A lone tryptophan sits on a strand in this binding site, among valines, leucines and isoleucines interspersed with charged residues. The target is a PqqD family protein from Knoellia, and the binder is a 68-residue minibinder.

Target sequence: MKVQRRQDQVVDWLSRDGETIVLARRSIVRLSDVGAAVFALTERPVDIEDLARGLEAEFGPPGSGSALAATTDAVTELVRHGVVRRSE

Starting binder: NPRREGPPFLGNEYISPAEWRRLVDKAQKASPETFELFLEGIDELIEAEDEEEAEEIIEEILEILEAN

Computed backbone of the complex, before any changes:
């Protein structure tokens, strides 16, 4: 499974001082630090397991559960807002 | 395209790319203190319930960004 930024939905974004705000066609989203990293890493399609490794390298292991489970949750939130999509 | 079903966030649909670009240009140049107020305004805009509320919040954000 791959994750990619919804290029057809993302209109613009602002990144400054560790904050990221995305303007998508149907929403404005203020991203968490993890969400911002997902957004930055998914300009091109990325395997979700590779994404989880990248997030774990940046933020360390999650407080509970696996890095893959935490990454899947972050991806699910961004899919709900139209920021990223899942693909093969 | 009617096959696209986004969340029904009315406030989020009332900011045009041109309005967004104006806000971003000012926010990039703002002092750190002013930028914090901008972020609070964005959080309010995200929660706006209708067009009138969204327009009021956008105006408030612009006033914040114009103050030193």
């Amino acid at each position: 499974m791959k994750v990619q930024r919804r290029q057809d939905q993302v209109v613009d974004w602002l990144s400054r001082d560790g904050e990221t705000i995305v303007l998508a066609r149907r929403s404005i989203v203020r991203l968490s630090d993890v969400g911002a990293a997902v957004f930055a890493l998914t300009e091109r399609p990325v395997d979700i397991e590779d994404l989880a490794r990248g997030l774990e390298a940046e933020f360390g292991p999650p407080g509970s559960g696996s890095a893959l489970a935490a990454t899947t949750d972050a991806v699910t939130e961004l899919v709900r807002h139209g920021v990223v999509r899942r693909s093969e | 395209n009617p096959r696209r079903e986004g969340p029904p966030f009315l406030g989020n649909e009332y900011i045009s790319p041109a309005e967004w670009r104006r806000l971003v240009d000012k926010a990039q140049k703002a002092s750190p203190e002013t930028f914090e107020l901008f972020l609070e305004g964005i959080d309010e805009l995200i929660e706006a319930e209708d067009e009138e509320e969204a327009e009021e919040i956008i105006e408030e954000i612009l006033e914040i960004l114009e103050a030193n």

All structures and binding outcomes here are computed predictions, with nothing measured in an assay. At the start, the binder's two helices lie against the target's strands. Each variant makes three swaps in the baseline, the best design so far. Residues belong to the binder unless marked as the target's.

The first variant carries F9Y, W20Y and A30D. W20, in helix 1, rests on target D12, I21, L23 and I28, F9 grazes target H81, and the A30 backbone hydrogen-bonds to target R16. The change is predicted to be strongly affinity-reducing. No reliable pose emerges, so contacts cannot explain the loss.

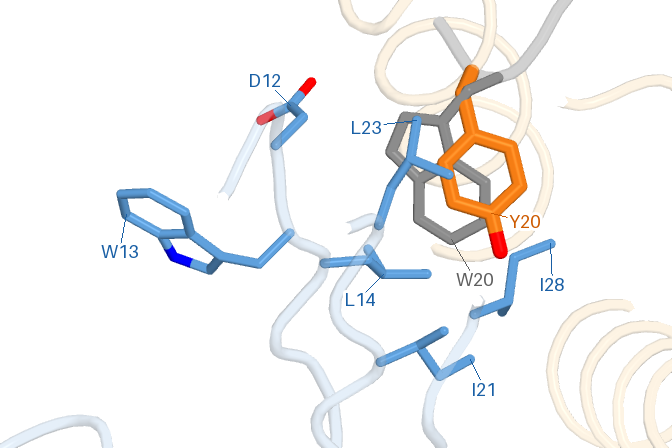
W20Y overlaid on the baseline pose, with the old side chain gray, the new one orange, and target D12, W13, L14, I21, L23 and I28 blue. Dashes in these pictures mark polar contacts in a single prediction; only those that persist from model to model count as bonds in the text.

Next come I15L, F35H and L39Q. I15 touches target I28, while in helix 2, F35 covers target L14, R16, D17 and E19, and L39 meets target E19, I21 and R30. If the binder takes on these swaps, its engagement is expected to be severely impaired. Its placement becomes uncertain, perhaps because two nonpolar contacts turn polar.

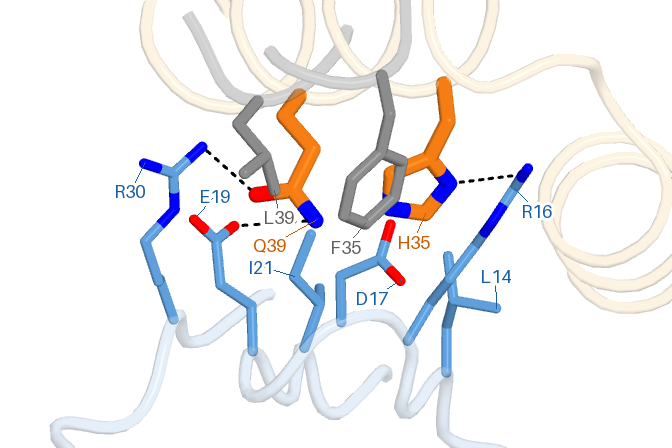
F35H and L39Q beside target L14, R16, D17, E19, I21 and R30.

F9M, I15V and F35I revisit the residues near target H81, I28 and L14, respectively. The binder ends up with far worse predicted binding and no dependable pose. All three replacements are nonpolar, which suggests that size and shape matter too.

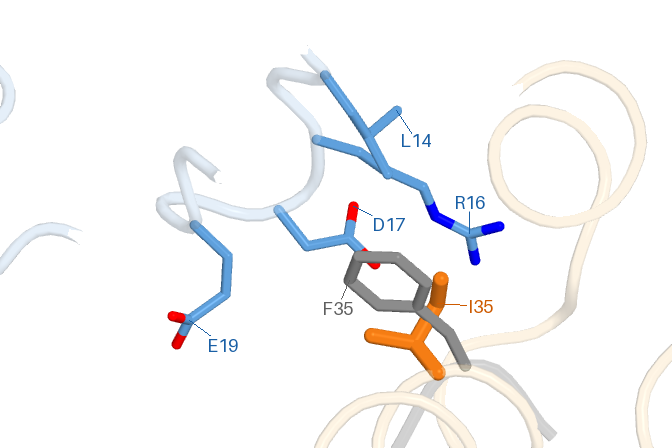
F35I overlaid on the baseline pose, with target L14, R16, D17 and E19.

Consider R4A, A27L and S31E. R4 has no steady partner, the A27 backbone bonds to target R16, and S31 brushes that arginine. Predicted affinity is sharply lowered. L27 keeps its bond and reaches target L14, but Q28 loses its bond to target R16, and I42 and I46 leave target I21 and I28. The helices may be seated less well.

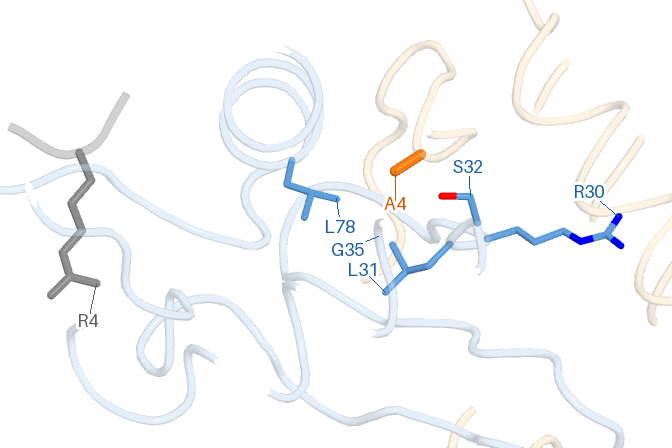
R4A with target R30, L31, S32, G35 and L78, the baseline overlaid on the new pose.

F9A, W20Y and I46L alter the light touch on target H81, the tryptophan's broad contact, and a helix 2 contact with target I28. The predicted verdict: very unfavorable. The pose shifts, with A9 engaging target H81, Y20 bonding to the backbone of target I21, and the binder's strand gaining backbone bonds. Packing on target V11 and R30 is lost by P17 and D43, which may outweigh those gains.

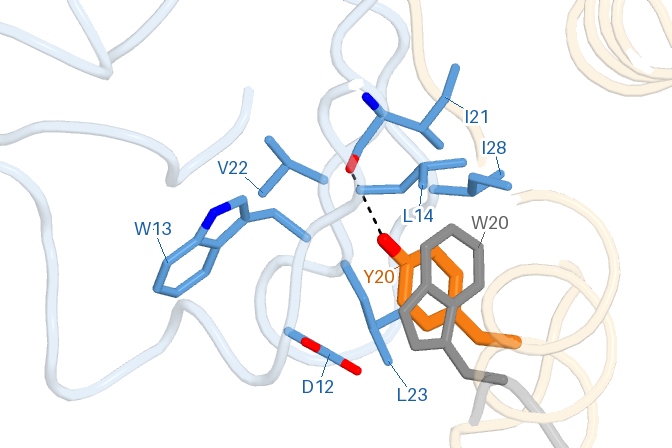
W20Y among target D12, W13, L14, I21, V22, L23 and I28.

In P8G, Y14P and P17V, only P17 starts with a steady partner, target V11. Predicted binding improves, and this variant becomes the baseline. P14 now lies against target S27 and I28, although V17 only skims target V11 and R21 loses its salt bridge to target D12. Proline may help by stiffening the loop, but its effect is not isolated.

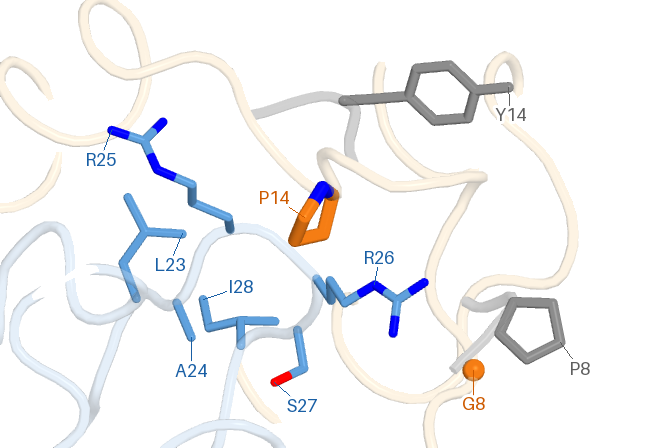
Y14P and P8G with the target stretch from L23 to I28.

R3Y, R4S and F35S replace an arginine lying against the like-charged target R30, its unengaged neighbor, and the ring on target R16 and E19. This is computed to be a strongly affinity-reducing change. The binder finds no convincing pose; losing the ring plausibly costs more than easing the repulsion returns.

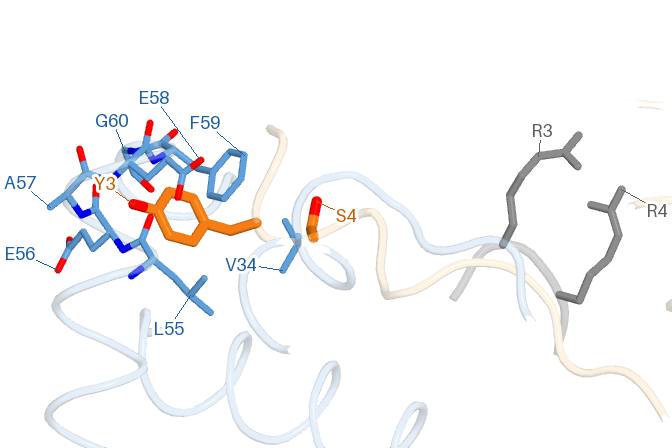
R3Y and R4S overlaid on the baseline pose, with target V34 and L55 through G60.

R3P, V24A and I46A remove that same arginine and shorten V24, on target L14, and I46, on target I28 and V29. With these swaps, engagement is expected to be impaired. P3 has no lasting contact and both alanines scarcely reach the target, so thinner hydrophobic packing is a likely cause.

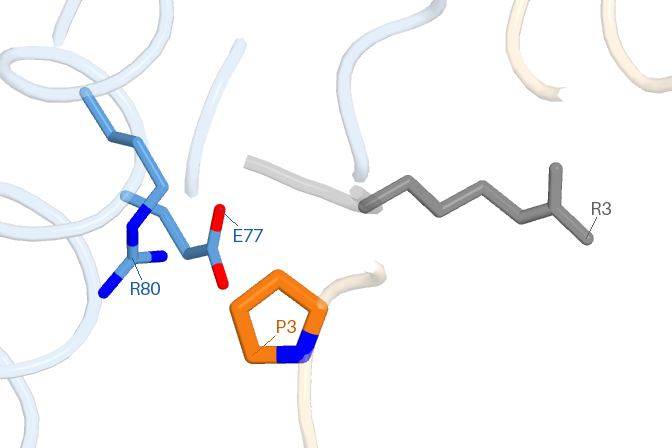
R3P with target E77 and R80, the baseline overlaid on the new pose.

As for F9L, A27V and D43R, F9 grazes target R26, A27 bonds to target R16, and D43 forms a salt bridge with target R30. The binder ends up binding far worse in the prediction. V27 keeps the backbone bond, but L9 and R43 hold no steady contact. Reversing the charge opposite a target arginine is a reasonable suspect.

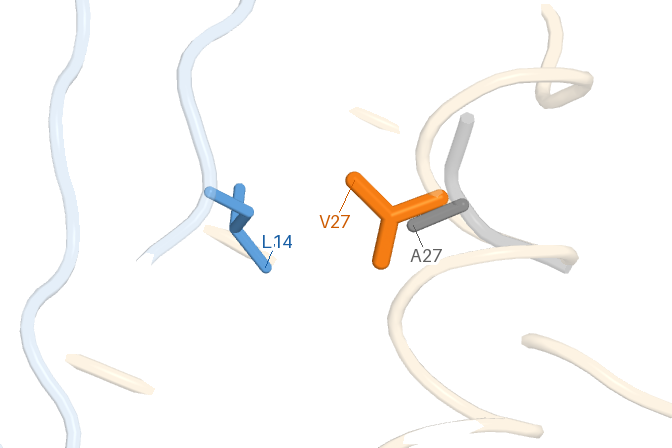
A27V beside target L14.

Consider R3L, P7K and F35R. R3 lies on target R30, P7 brushes target H81, and F35 rests on target R16 and E19. Modelled affinity is greatly lowered, and no trustworthy pose remains. A positive charge replacing the ring beside target R16 could contribute.

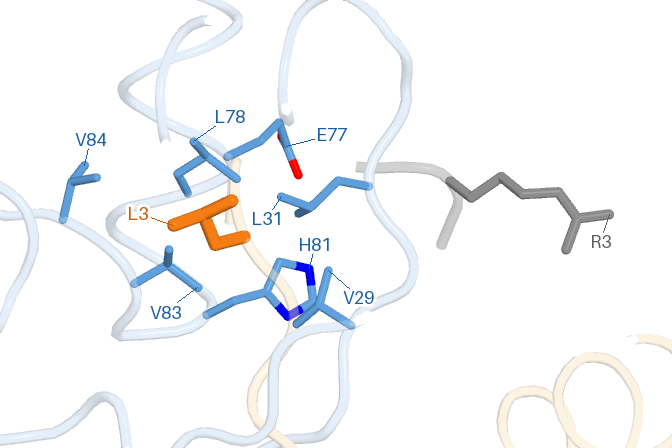
R3L overlaid on the baseline pose, with target V29, L31, E77, L78 and H81.

N1S, N12S and E36Q affect the periphery: the N1 backbone bonds to target S32, N12 grazes target R25, and E36 has no steady partner. The computed verdict is favorable, and all three swaps are carried forward. S1 keeps its bond and L39 gains packing on target I21, but these small differences do not clearly explain the gain.

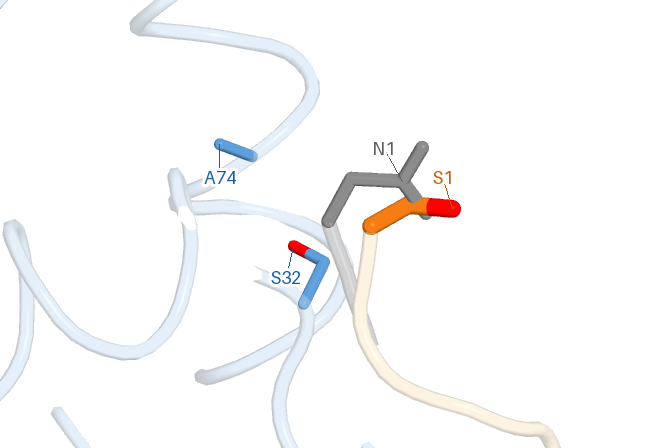
N1S near target S32 and A74.

P2I, V17A and I46L change a proline set against target L31, E77, L78 and H81, a light contact with target V11, and packing on target I28. Predicted binding deteriorates greatly. I2 adds contacts and L46 keeps its partner, but A17 disengages, P14 leaves target S27, and W20 leaves target L14. Gains at the terminus apparently cannot offset losses nearer the center.

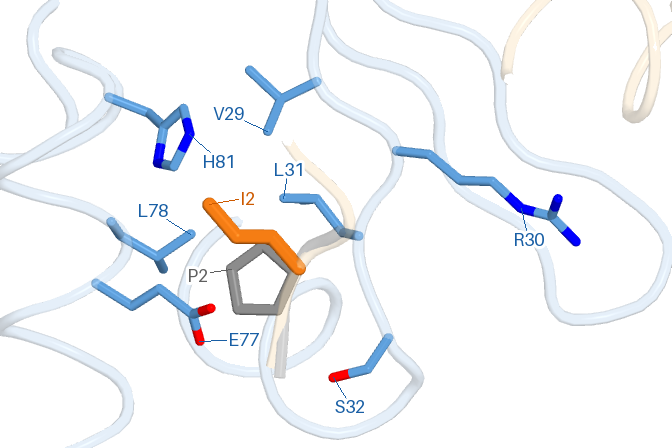
P2I among target V29 through S32, E77, L78 and H81.

Now take L10Y, E13Q and W20F. L10 has no steady partner, E13 skims target R25, and W20 hydrogen-bonds to target D12 while touching target W13, L14, I21, L23 and I28. The variant is predicted to be strongly affinity-enhancing and becomes the baseline. In a shifted pose, Y10 lies against target V29, E77 and H81 and hydrogen-bonds to that glutamate. F20 keeps most of the tryptophan's neighbors and adds target V22, while P7 pairs backbones with target S32. A smaller, wholly nonpolar ring may suit the central patch while tyrosine anchors the strand, though the credit cannot be divided.

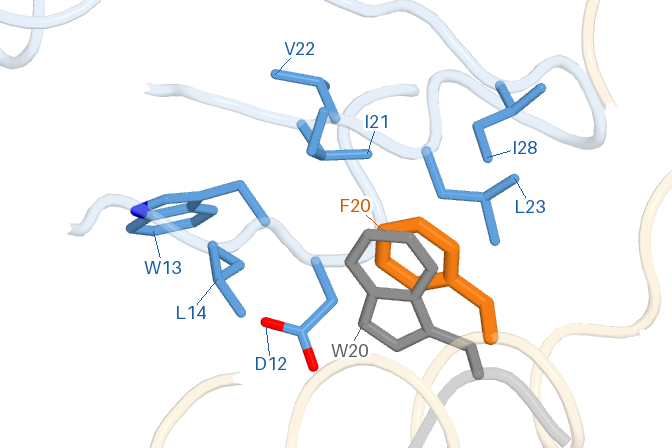
W20F among target D12, W13, L14, I21, V22, L23 and I28.

Q13W, I15L and A30W all fall in loops. Q13 grazes target R26, I15 bonds to it through the backbone and touches target I28, and A30 bonds to target R16. If the binder takes these on, engagement is expected to be impaired. W13 takes over contacts with target R26 and I28 and W30 keeps its bond, but L15 detaches and Q28 loses its bond to target R16. The added bulk seems to trade away as much as it offers, or more.

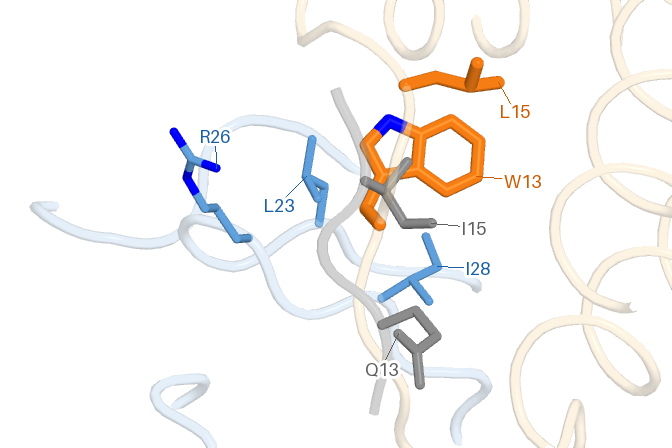
Q13W and I15L with target L23, R26 and I28, the baseline overlaid on the new pose.

As for R21Y, L39F and L45Q, R21 pairs with target D12 and bonds to the backbone of target V11, L39 meets target E19 and R30, and L45 brushes target I28. Modelled binding ends up far worse. F39 adds target I21, but Y21 exchanges the salt bridge for a neutral hydrogen bond, and F9 loses its backbone pairing with target R30. Either loss could matter.

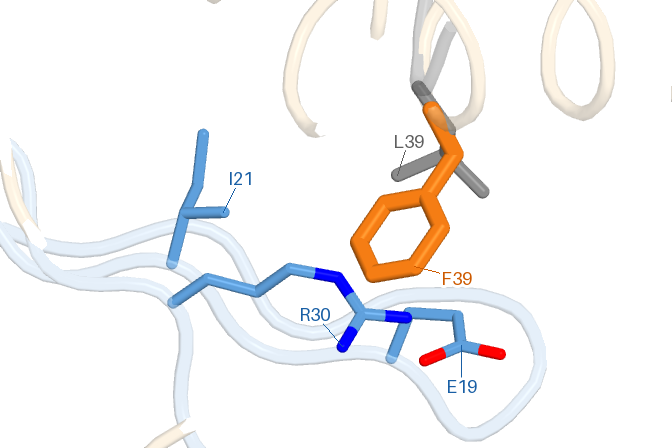
L39F beside target E19, I21 and R30.

Consider Y10F, R21G and F35H, which alter the partners of target E77, D12 and the patch around target L14 and R16. Predicted affinity is steeply lowered, and the binder cannot be placed reliably. A hydroxyl, a positive charge and a nonpolar ring vanish together, so any of them may be responsible.

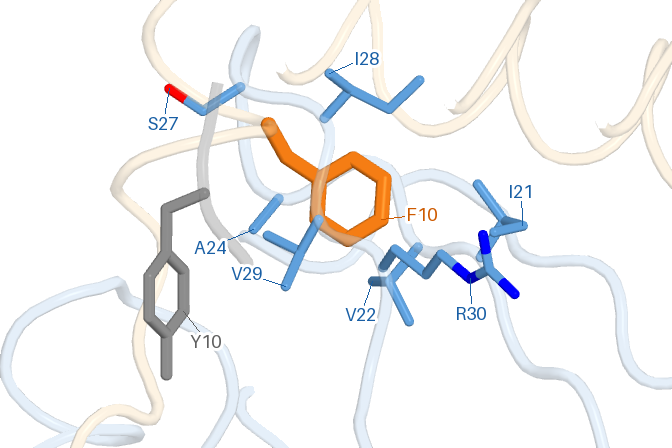
Y10F overlaid on the baseline pose, with target I21, V22, A24 and S27 through R30.

The best design overall combines P8G, Y14P and P17V with N1S, N12S and E36Q, and then L10Y, E13Q and W20F. It is predicted to bind far better than the start, with a confidently modelled interface.

Final binder: SPRREGPGFYGSQPISVAEFRRLVDKAQKASPETFQLFLEGIDELIEAEDEEEAEEIIEEILEILEAN

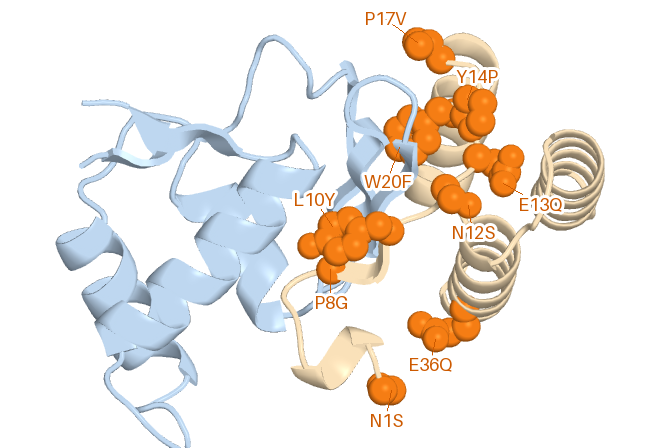
The whole final complex, with the target pale blue, the binder pale orange, and side chains that differ from the start as orange spheres.

The predictions favor a nonpolar center built around aromatic rings. Phenylalanine at binder position 20 fits against target W13, I21, L23 and I28, and F35 covers target L14 and R16. Every variant replacing F35 loses its pose, although each carries other swaps too. I15, V24, L39, I42 and I46 supply the surrounding aliphatic packing.

At the rim, they favor tyrosine at position 10 facing target E77, a positive residue at 21 facing target D12, and a negative one at 43 facing target R30. Backbone bonds count as well: binder positions 7, 9, 11 and 15 pair with target S32, R30, I28 and R26, and the end of helix 1 holds target R16. On the evidence of these combined swaps, the predictions argue against tyrosine at 20, shrinking the aliphatic contacts, reversing the charge at 43, and adding bulk at the expense of existing backbone bonds.